Design review of a minibinder against a Death-on-curing family protein from Thermaerobacter

Target sequence: MNLTPAQILYLHELALEFGGGTPGILDPGRIEAAIARALQTAAGQPAYPSPFQRAAACAHSLARSHPFADANKRTAFLVLGLWLAAEGYLLDPPPHEAVQAMERVATGRWNEHELAHWAERWARRRPS

Starting binder sequence: DEEFREFLEDLFEEFVEIFEEFDNALENSDDKNDPKVNKKFRKKMKKLVKKHKKYFKKGGFGFLKFFKLD

This is the structural model for those sequences.
Amino acid sequence: MNLTPAQILYLHELALEFGGGTPGILDPGRIEAAIARALQTAAGQPAYPSPFQRAAACAHSLARSHPFADANKRTAFLVLGLWLAAEGYLLDPPPHEAVQAMERVATGRWNEHELAHWAERWARRRPS
Amino acid sequence: DEEFREFLEDLFEEFVEIFEEFDNALENSDDKNDPKVNKKFRKKMKKLVKKHKKYFKKGGFGFLKFFKLD
Repeated sequence: MNLTPAQILYLHELALEFGGGTPGILDPGRIEAAIARALQTAAGQPAYPSPFQRAAACAHSLARSHPFADANKRTAFLVLGLWLAAEGYLLDPPPHEAVQAMERVATGRWNEHELAHWAERWARRRPS
Repeated sequence: DEEFREFLEDLFEEFVEIFEEFDNALENSDDKNDPKVNKKFRKKMKKLVKKHKKYFKKGGFGFLKFFKLD
């Protein structure tokens, strides 16, 4: 399964339904840019070769670029979790870890590699 | 903590199933914006939200703090 802008828009709608907030898309191009960042190559090689790095690059971009009026951090976390679930991993941190990770990303304290390492710590391989 | 973890597990498992069903339906359709496929998908997503909303009243402080992130 490959994440699409439409799927990210649906996750944003769910984030608003779960926790409230102001609806609205401030810049839809930033959604496409977040996906493109995760899948980019450099010198013919993936810039983000592991699934954790790809998912984190996408989620980090969403949390930092603020494509939505509200729920950017919630949406970024749901994107991180769904991307990893499609890759066969279950991200299930305690809630205080999820809050701290997304706040660190949003304030610029963590880059995408730090988010990826955090996600590796809290993900388990999904039973299949 | 256990309720949050169970919530995430249920949510992501159902997301993967629903999104895979949607992607398969679009691959079998001549129209990538097929309104029948989109309507069925939105109905499933609304049911998923309704199913999980009840957990918010039972969740602990950290559960509620997460769903108030901006």

Every structure and effect described here comes from computational prediction, not from measurement.

The first mutant changes the starting binder, the initial baseline, by R to I at position 5 and D to K at position 70. Computed binding goes down sharply. In the baseline, binder R5 forms a salt bridge with target D92, and the binder's terminal D70 makes backbone hydrogen bonds with target N72 and K73. The mutant cannot be placed reliably on the target, so its contacts are unknown and neither mutation can be singled out.

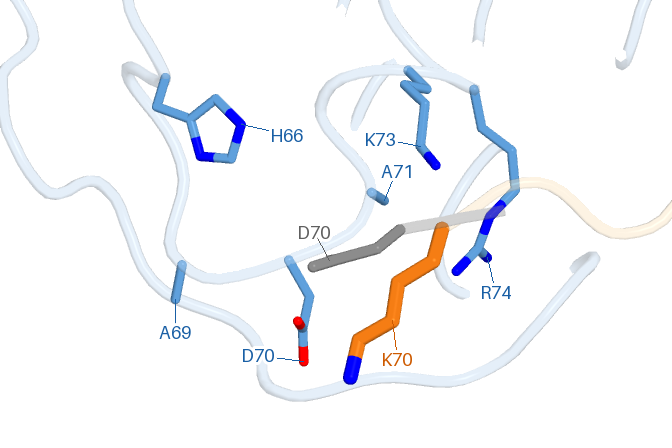
D to K at binder position 70 near target D70, K73 and R74, with the old side chain gray, the new one orange and target residues blue. Only one of the repeated predictions is pictured each time, with dashes for its possible hydrogen bonds; the text follows the consensus of the predictions, so the two can differ.

With F to V at position 56 and G to D at position 62, computed binding stays about the same. Binder V56 still touches target F18, suggesting that this contact does not need a ring. Binder D62 rests against target P95, which glycine only grazed, while the terminal residue rearranges its hydrogen bonds. Neither mutation is kept.

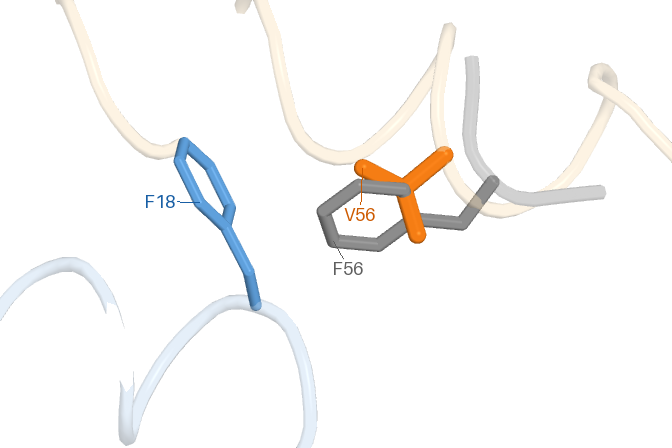
F to V at binder position 56, beside target F18.

Combining F to Y at position 4 with D to F at position 70 is predicted to weaken binding. Binder F4 normally lies against target P94, P95 and A98, a nonpolar patch where a hydroxyl might lack a partner. That is conjecture, since the mutant has no dependable bound structure and the new terminal ring could also be responsible.

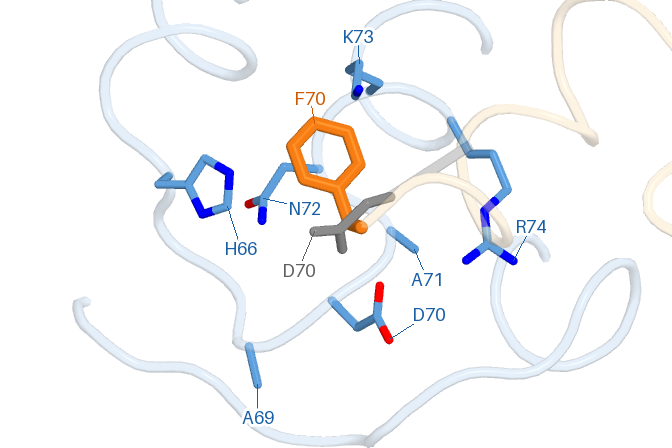
D to F at binder position 70, overlaid on the baseline pose near target N72, K73 and R74.

The next mutant carries R to F at position 5 and E to L at position 13. The calculation strongly disfavors it and leaves its placement uncertain. Phenylalanine cannot form the salt bridge to target D92, and leucine removes a negative charge near target R126. Making both polar sites hydrophobic may be the problem.

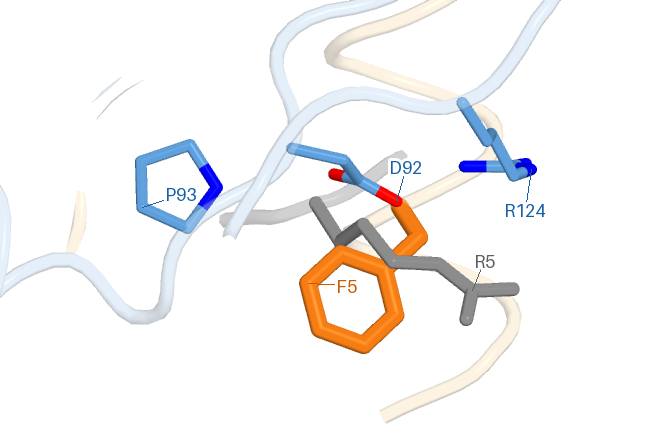
R to F at binder position 5, with target D92, P93 and R124.

L to V at position 8 together with F to Y at position 12 is computed to be highly unfavorable. In the baseline, binder L8 meets target F77, D92 and P93, while binder F12 covers target L78 and G81. Valine may fall short of its partners, and tyrosine may push a hydroxyl into a snug site, but no trustworthy complex emerges to check either idea.

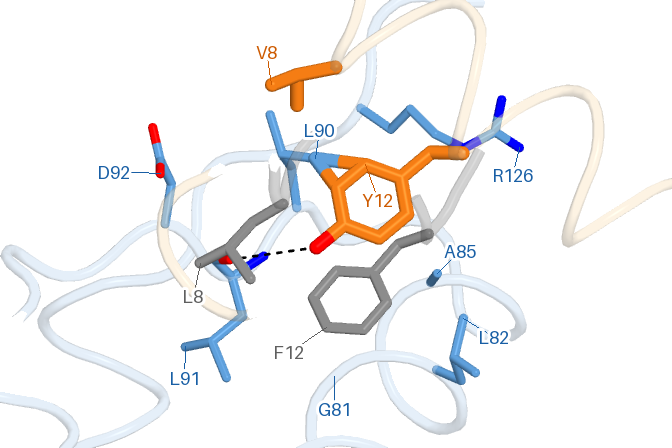
L to V at binder position 8 and F to Y at position 12, with target G81, L82, L90 and D92.

Pairing R to Y at position 5 with L to I at position 8 is predicted to weaken binding greatly. The original residues sit a helical turn apart and both touch target D92. Tyrosine gives up the charge pairing, and isoleucine branches closer to the backbone than leucine, which could spoil the fit against target F77 and P93. The new contacts are unresolved.

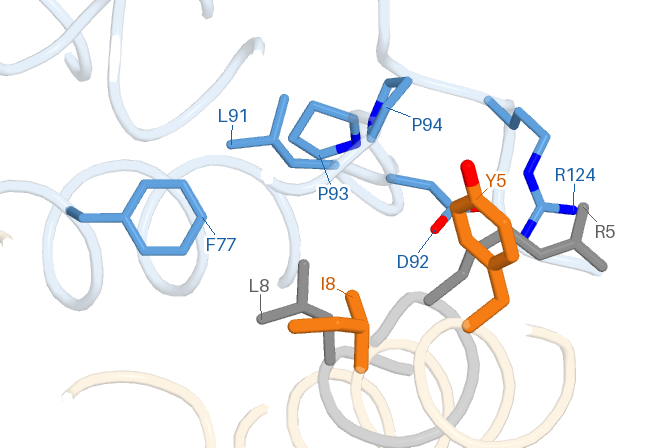
R to Y at binder position 5 and L to I at position 8, with target F77, D92 and P93.

R to W at position 42 and F to Y at position 67 leave computed binding essentially unchanged. Binder W42 keeps the contact with target Y10 and adds target E13. Binder Y67 retains target F18 and the backbone hydrogen bond to target R74, and also reaches G19. The added contacts bring no clear predicted benefit, and the baseline stands.

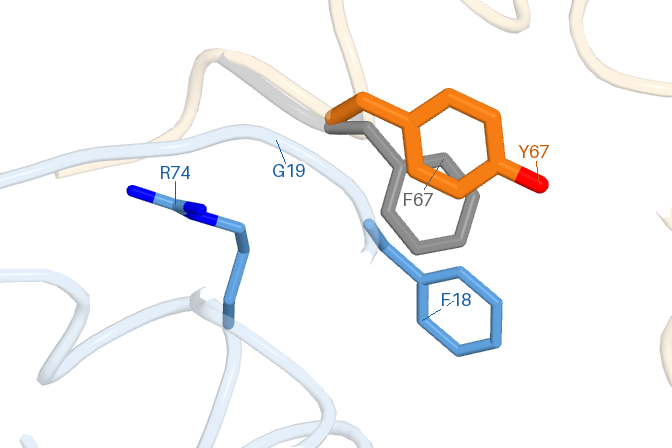
F to Y at binder position 67, with target F18, G19 and R74.

For E to K at position 2 with D to N at position 70, the calculation is roughly neutral. Binder position 2 has no lasting target contact in either form. Asparagine removes a negative charge close to the target's own D70 and preserves the backbone hydrogen bonds to target N72 and K73, yet that relief seems to count for little. The pair is not adopted.

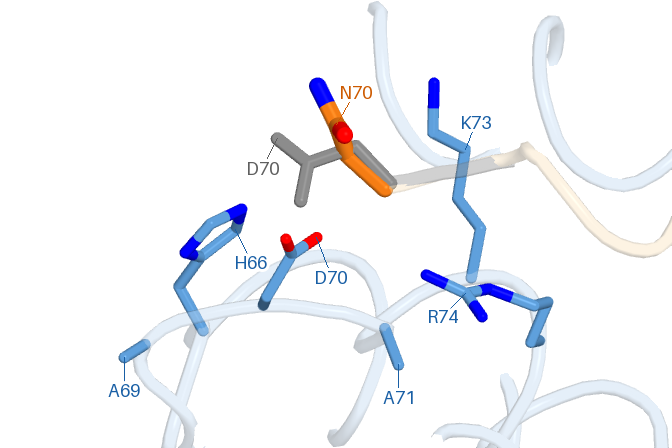
D to N at binder position 70, near target D70, K73 and R74.

A mutant with N to Y at position 38 and L to H at position 69 is disfavored by the calculation. Binder N38 only brushes target Y10, whereas binder L69 nestles among target K73, V99 and E103. A more polar histidine may suit the carbon-rich parts of those side chains less well, though the mutant's position is uncertain and the two effects are not separated.

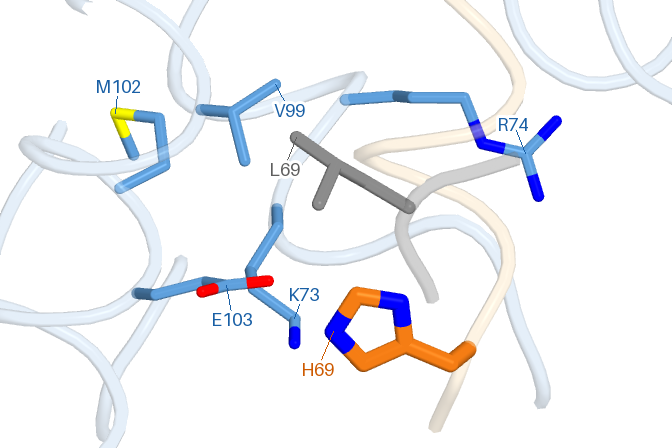
L to H at binder position 69, overlaid on the baseline pose near target K73, V99 and E103.

When G to N at position 62 accompanies L to F at position 69, computed binding goes down. No reliable complex is obtained. Phenylalanine is hydrophobic but may be the wrong shape for the leucine's site by target V99. Replacing the glycine near target P95 seems a less likely cause, because the earlier mutant with aspartate there holds level.

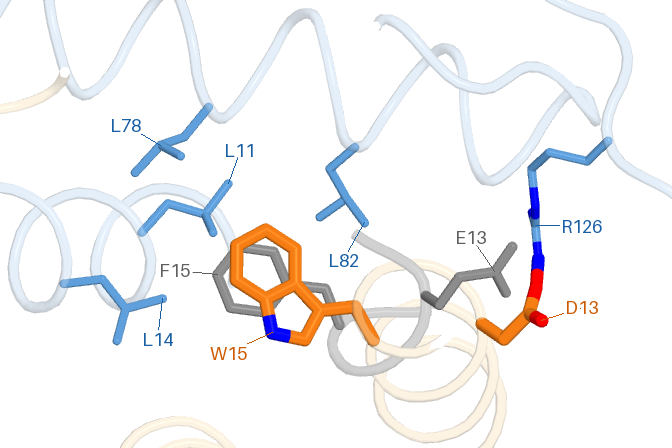
L to F at binder position 69, with target K73, V99, M102 and E103.

E to D at position 13 plus F to W at position 15 is computed to be very unfavorable. Binder E13 has only a glancing contact with target R126, but binder F15 sits among target L11, L14 and L82. Tryptophan may crowd these leucines, and aspartate supports a helix less well than glutamate. Without a credible bound structure, both explanations stay open.

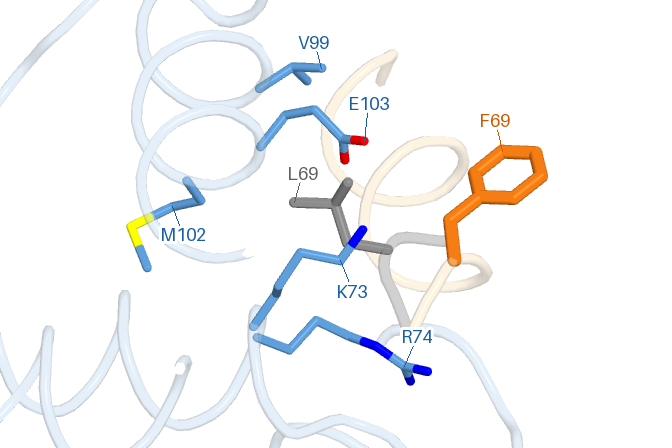
E to D at binder position 13 and F to W at position 15, with target L11, L14, L82 and R126.

The next mutant combines F to W at position 67 with D to N at position 70. Computed binding goes up sharply. Where the ring of binder F67 lies only against target F18, W67 also meets target A15, R74 and L78, and its backbone still hydrogen bonds to R74. Binder N70 keeps the terminal backbone bonds. Since the earlier mutant containing N70 is neutral, the likely source of the gain is the larger ring filling space between two target helices. Both mutations enter the baseline.

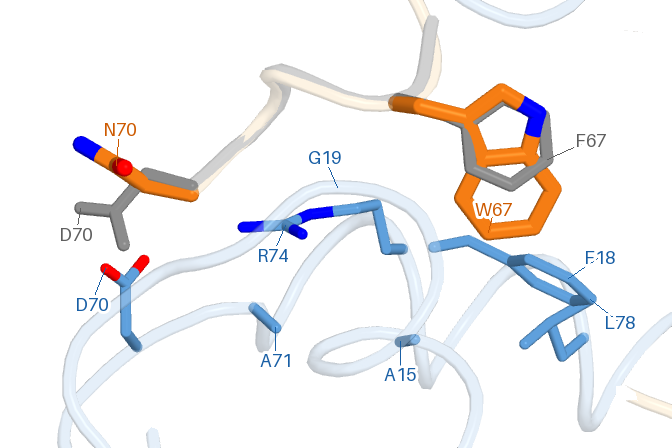
F to W at binder position 67 and D to N at position 70, with target A15, F18, D70, R74 and L78.

V to Y at position 16 with N to K at position 28 is predicted to strengthen binding. Binder V16 touches only target A85, while Y16 spans target L82, A85 and A86 and hydrogen bonds to the L82 backbone. Nearby, binder F15 gains contacts and F19 loses some. Position 28 stays off the interface, so the tyrosine's reach is the more plausible cause, though it is not tested alone. Both mutations are carried forward.

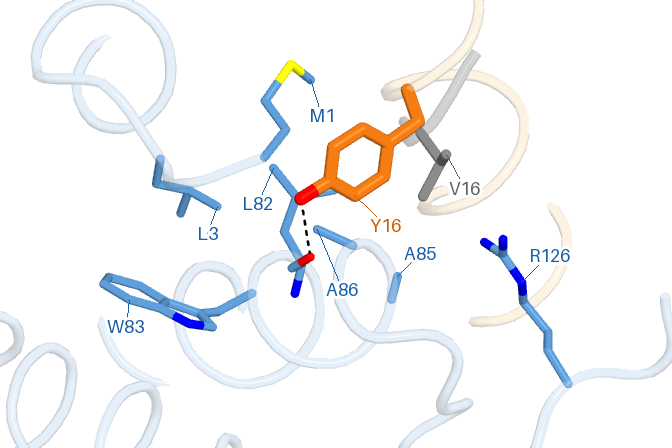
V to Y at binder position 16, with target M1, L82, A85 and A86.

Against this baseline, F to V at position 63 and F to I at position 66 are strongly disfavored by the calculation. Binder F63 scarcely reaches target P95, but F66 is lodged among target R74, F77, A98 and V99. The mutant has no well-defined placement. Losing both rings may leave that site underfilled or unsettle the binder's third helix.

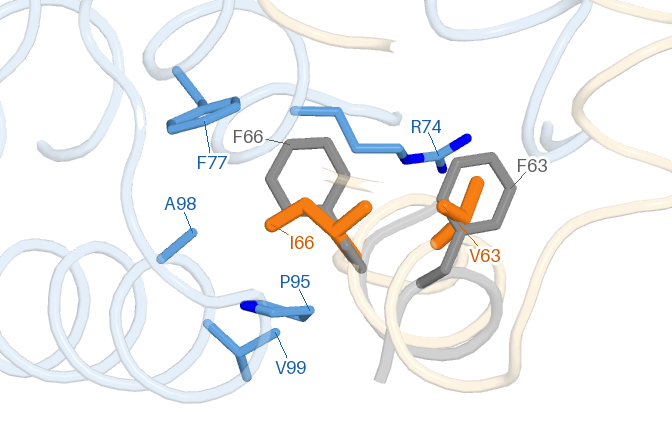
F to V at binder position 63 and F to I at position 66, with target F77, P95, A98 and V99.

R to Q at position 5 together with M to F at position 45 is computed to be favorable. Binder Q5 trades the salt bridge with target D92 for a hydrogen bond to that residue's backbone and a contact with target P93. The charge is therefore dispensable here, and its loss alone may not explain the earlier results at this position. Binder F45 covers target Y10, E13 and L14, where methionine in the baseline meets only Y10. Either mutation could supply the gain, and both join the baseline.

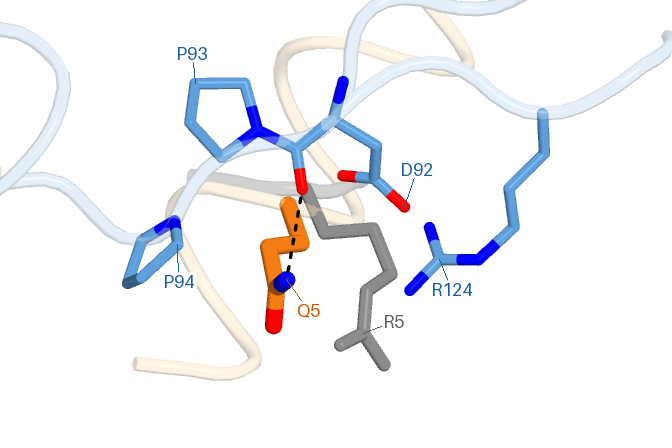
R to Q at binder position 5, with target D92, P93 and P94.

With L to V at position 11 and F to I at position 63, computed binding goes down. The shorter binder V11 loses target F18 and only skims target L14, while I63 gives up a marginal contact with target P95. Binder W67 also loses its packing against target R74 and L78, which suggests that these residues help hold the tryptophan in place. The baseline is retained.

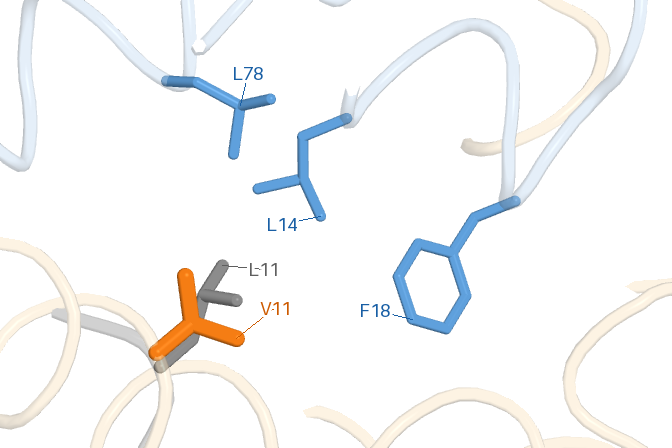
L to V at binder position 11, with target L14, F18 and L78.

Q to R at position 5 and F to W at position 12 are predicted to weaken binding substantially. The restored binder R5 touches target D92 with neither its former salt bridge nor the glutamine's hydrogen bond. Binder W12 keeps target F77, L78, G81 and L82, adds L90 and hydrogen bonds to the L91 backbone. However, binder L11 loses target F18 and binder V49 loses target L14, so the bulkier ring may shift the helices.

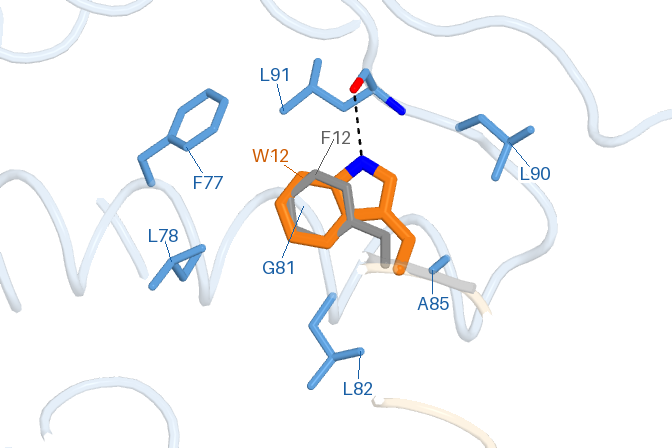
F to W at binder position 12, with target F77, G81, L90 and L91.

A mutant bearing F to L at position 41 and K to L at position 65 is computed to be markedly unfavorable. In the baseline, binder F41 leans on target Y10, and binder K65 makes slight contact with target V99. Losing an aromatic partner for Y10 or a surface charge could each matter, but the modelled complex is too uncertain to tell.

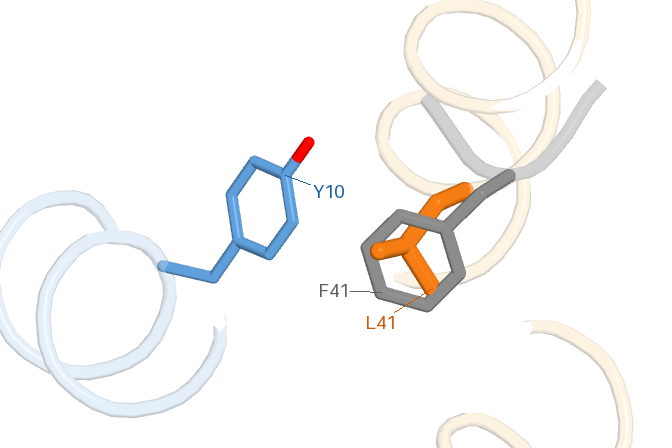
F to L at binder position 41, beside target Y10.

For E to S at position 9 with F to W at position 12, computed binding goes down steeply. Binder S9 retains little of the glutamate's contact with target L90, and binder K53 no longer lies against target E17. Binder W12 again adds target L90 and the bond to the L91 backbone. Both mutants containing W12 fare much worse, which points to the tryptophan, although its own contacts do not explain the loss.

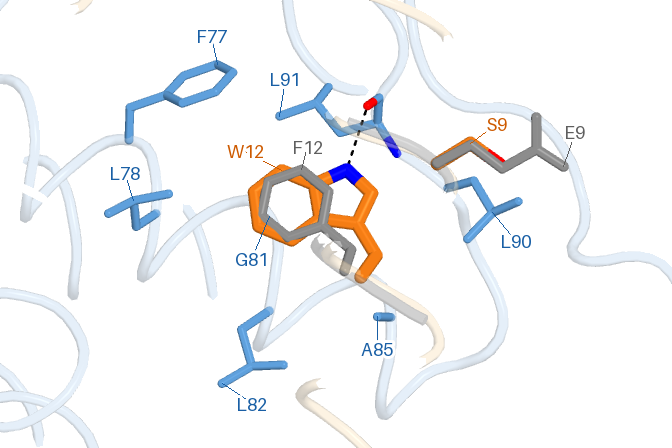
E to S at binder position 9 and F to W at position 12, with target F77, G81, L90 and L91.

The best design overall carries Q5, Y16, K28, F45, W67 and N70. It is predicted to bind far better than the starting design, and its interface is modelled with confidence.

Final binder sequence: DEEFQEFLEDLFEEFYEIFEEFDNALEKSDDKNDPKVNKKFRKKFKKLVKKHKKYFKKGGFGFLKFWKLN

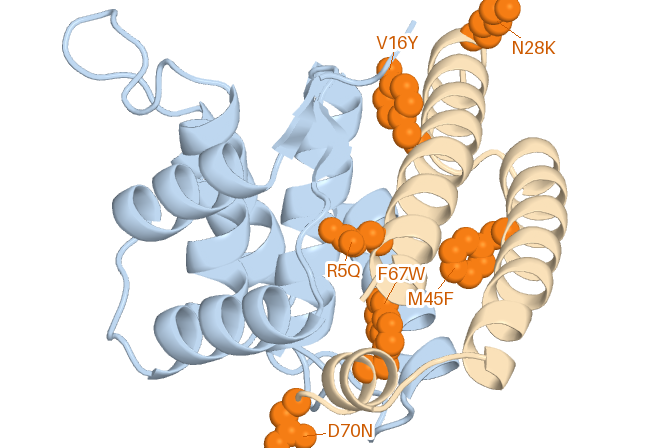
The whole final complex, with the target pale blue, the binder pale orange and the side chains that differ from the start as orange spheres.

For this target, the predictions favor a broad hydrophobic face with closely fitted side chains. On the binder's first helix, F4 and L8 cover target P93 to P95 and F77, L11 meets target F18, and F12 lies over target L78 and G81. Binder F15, F19 and F41 line the target helix bearing Y10 and L14, while binder F66 and L69 flank target V99. Larger aromatics appear welcome at three binder positions: most clearly tryptophan at 67, between target F18, R74 and L78, and also tyrosine at 16 and phenylalanine at 45. Each arrives with a second mutation, so its individual share is inferred.

At the edges, the predictions favor a polar residue such as glutamine at binder position 5, bonding to the backbone of target D92, and a binder tail whose backbone hydrogen bonds to target N72, K73 and R74, with asparagine or aspartate at its end. They disfavor mutants that enlarge binder F12 or F15, put beta-branched residues in place of L8, L11 or F66, replace F41 or L69, or place a hydrophobic residue at position 5. These cautions also rest on paired mutations, and extra contacts alone do not reliably signal better computed binding.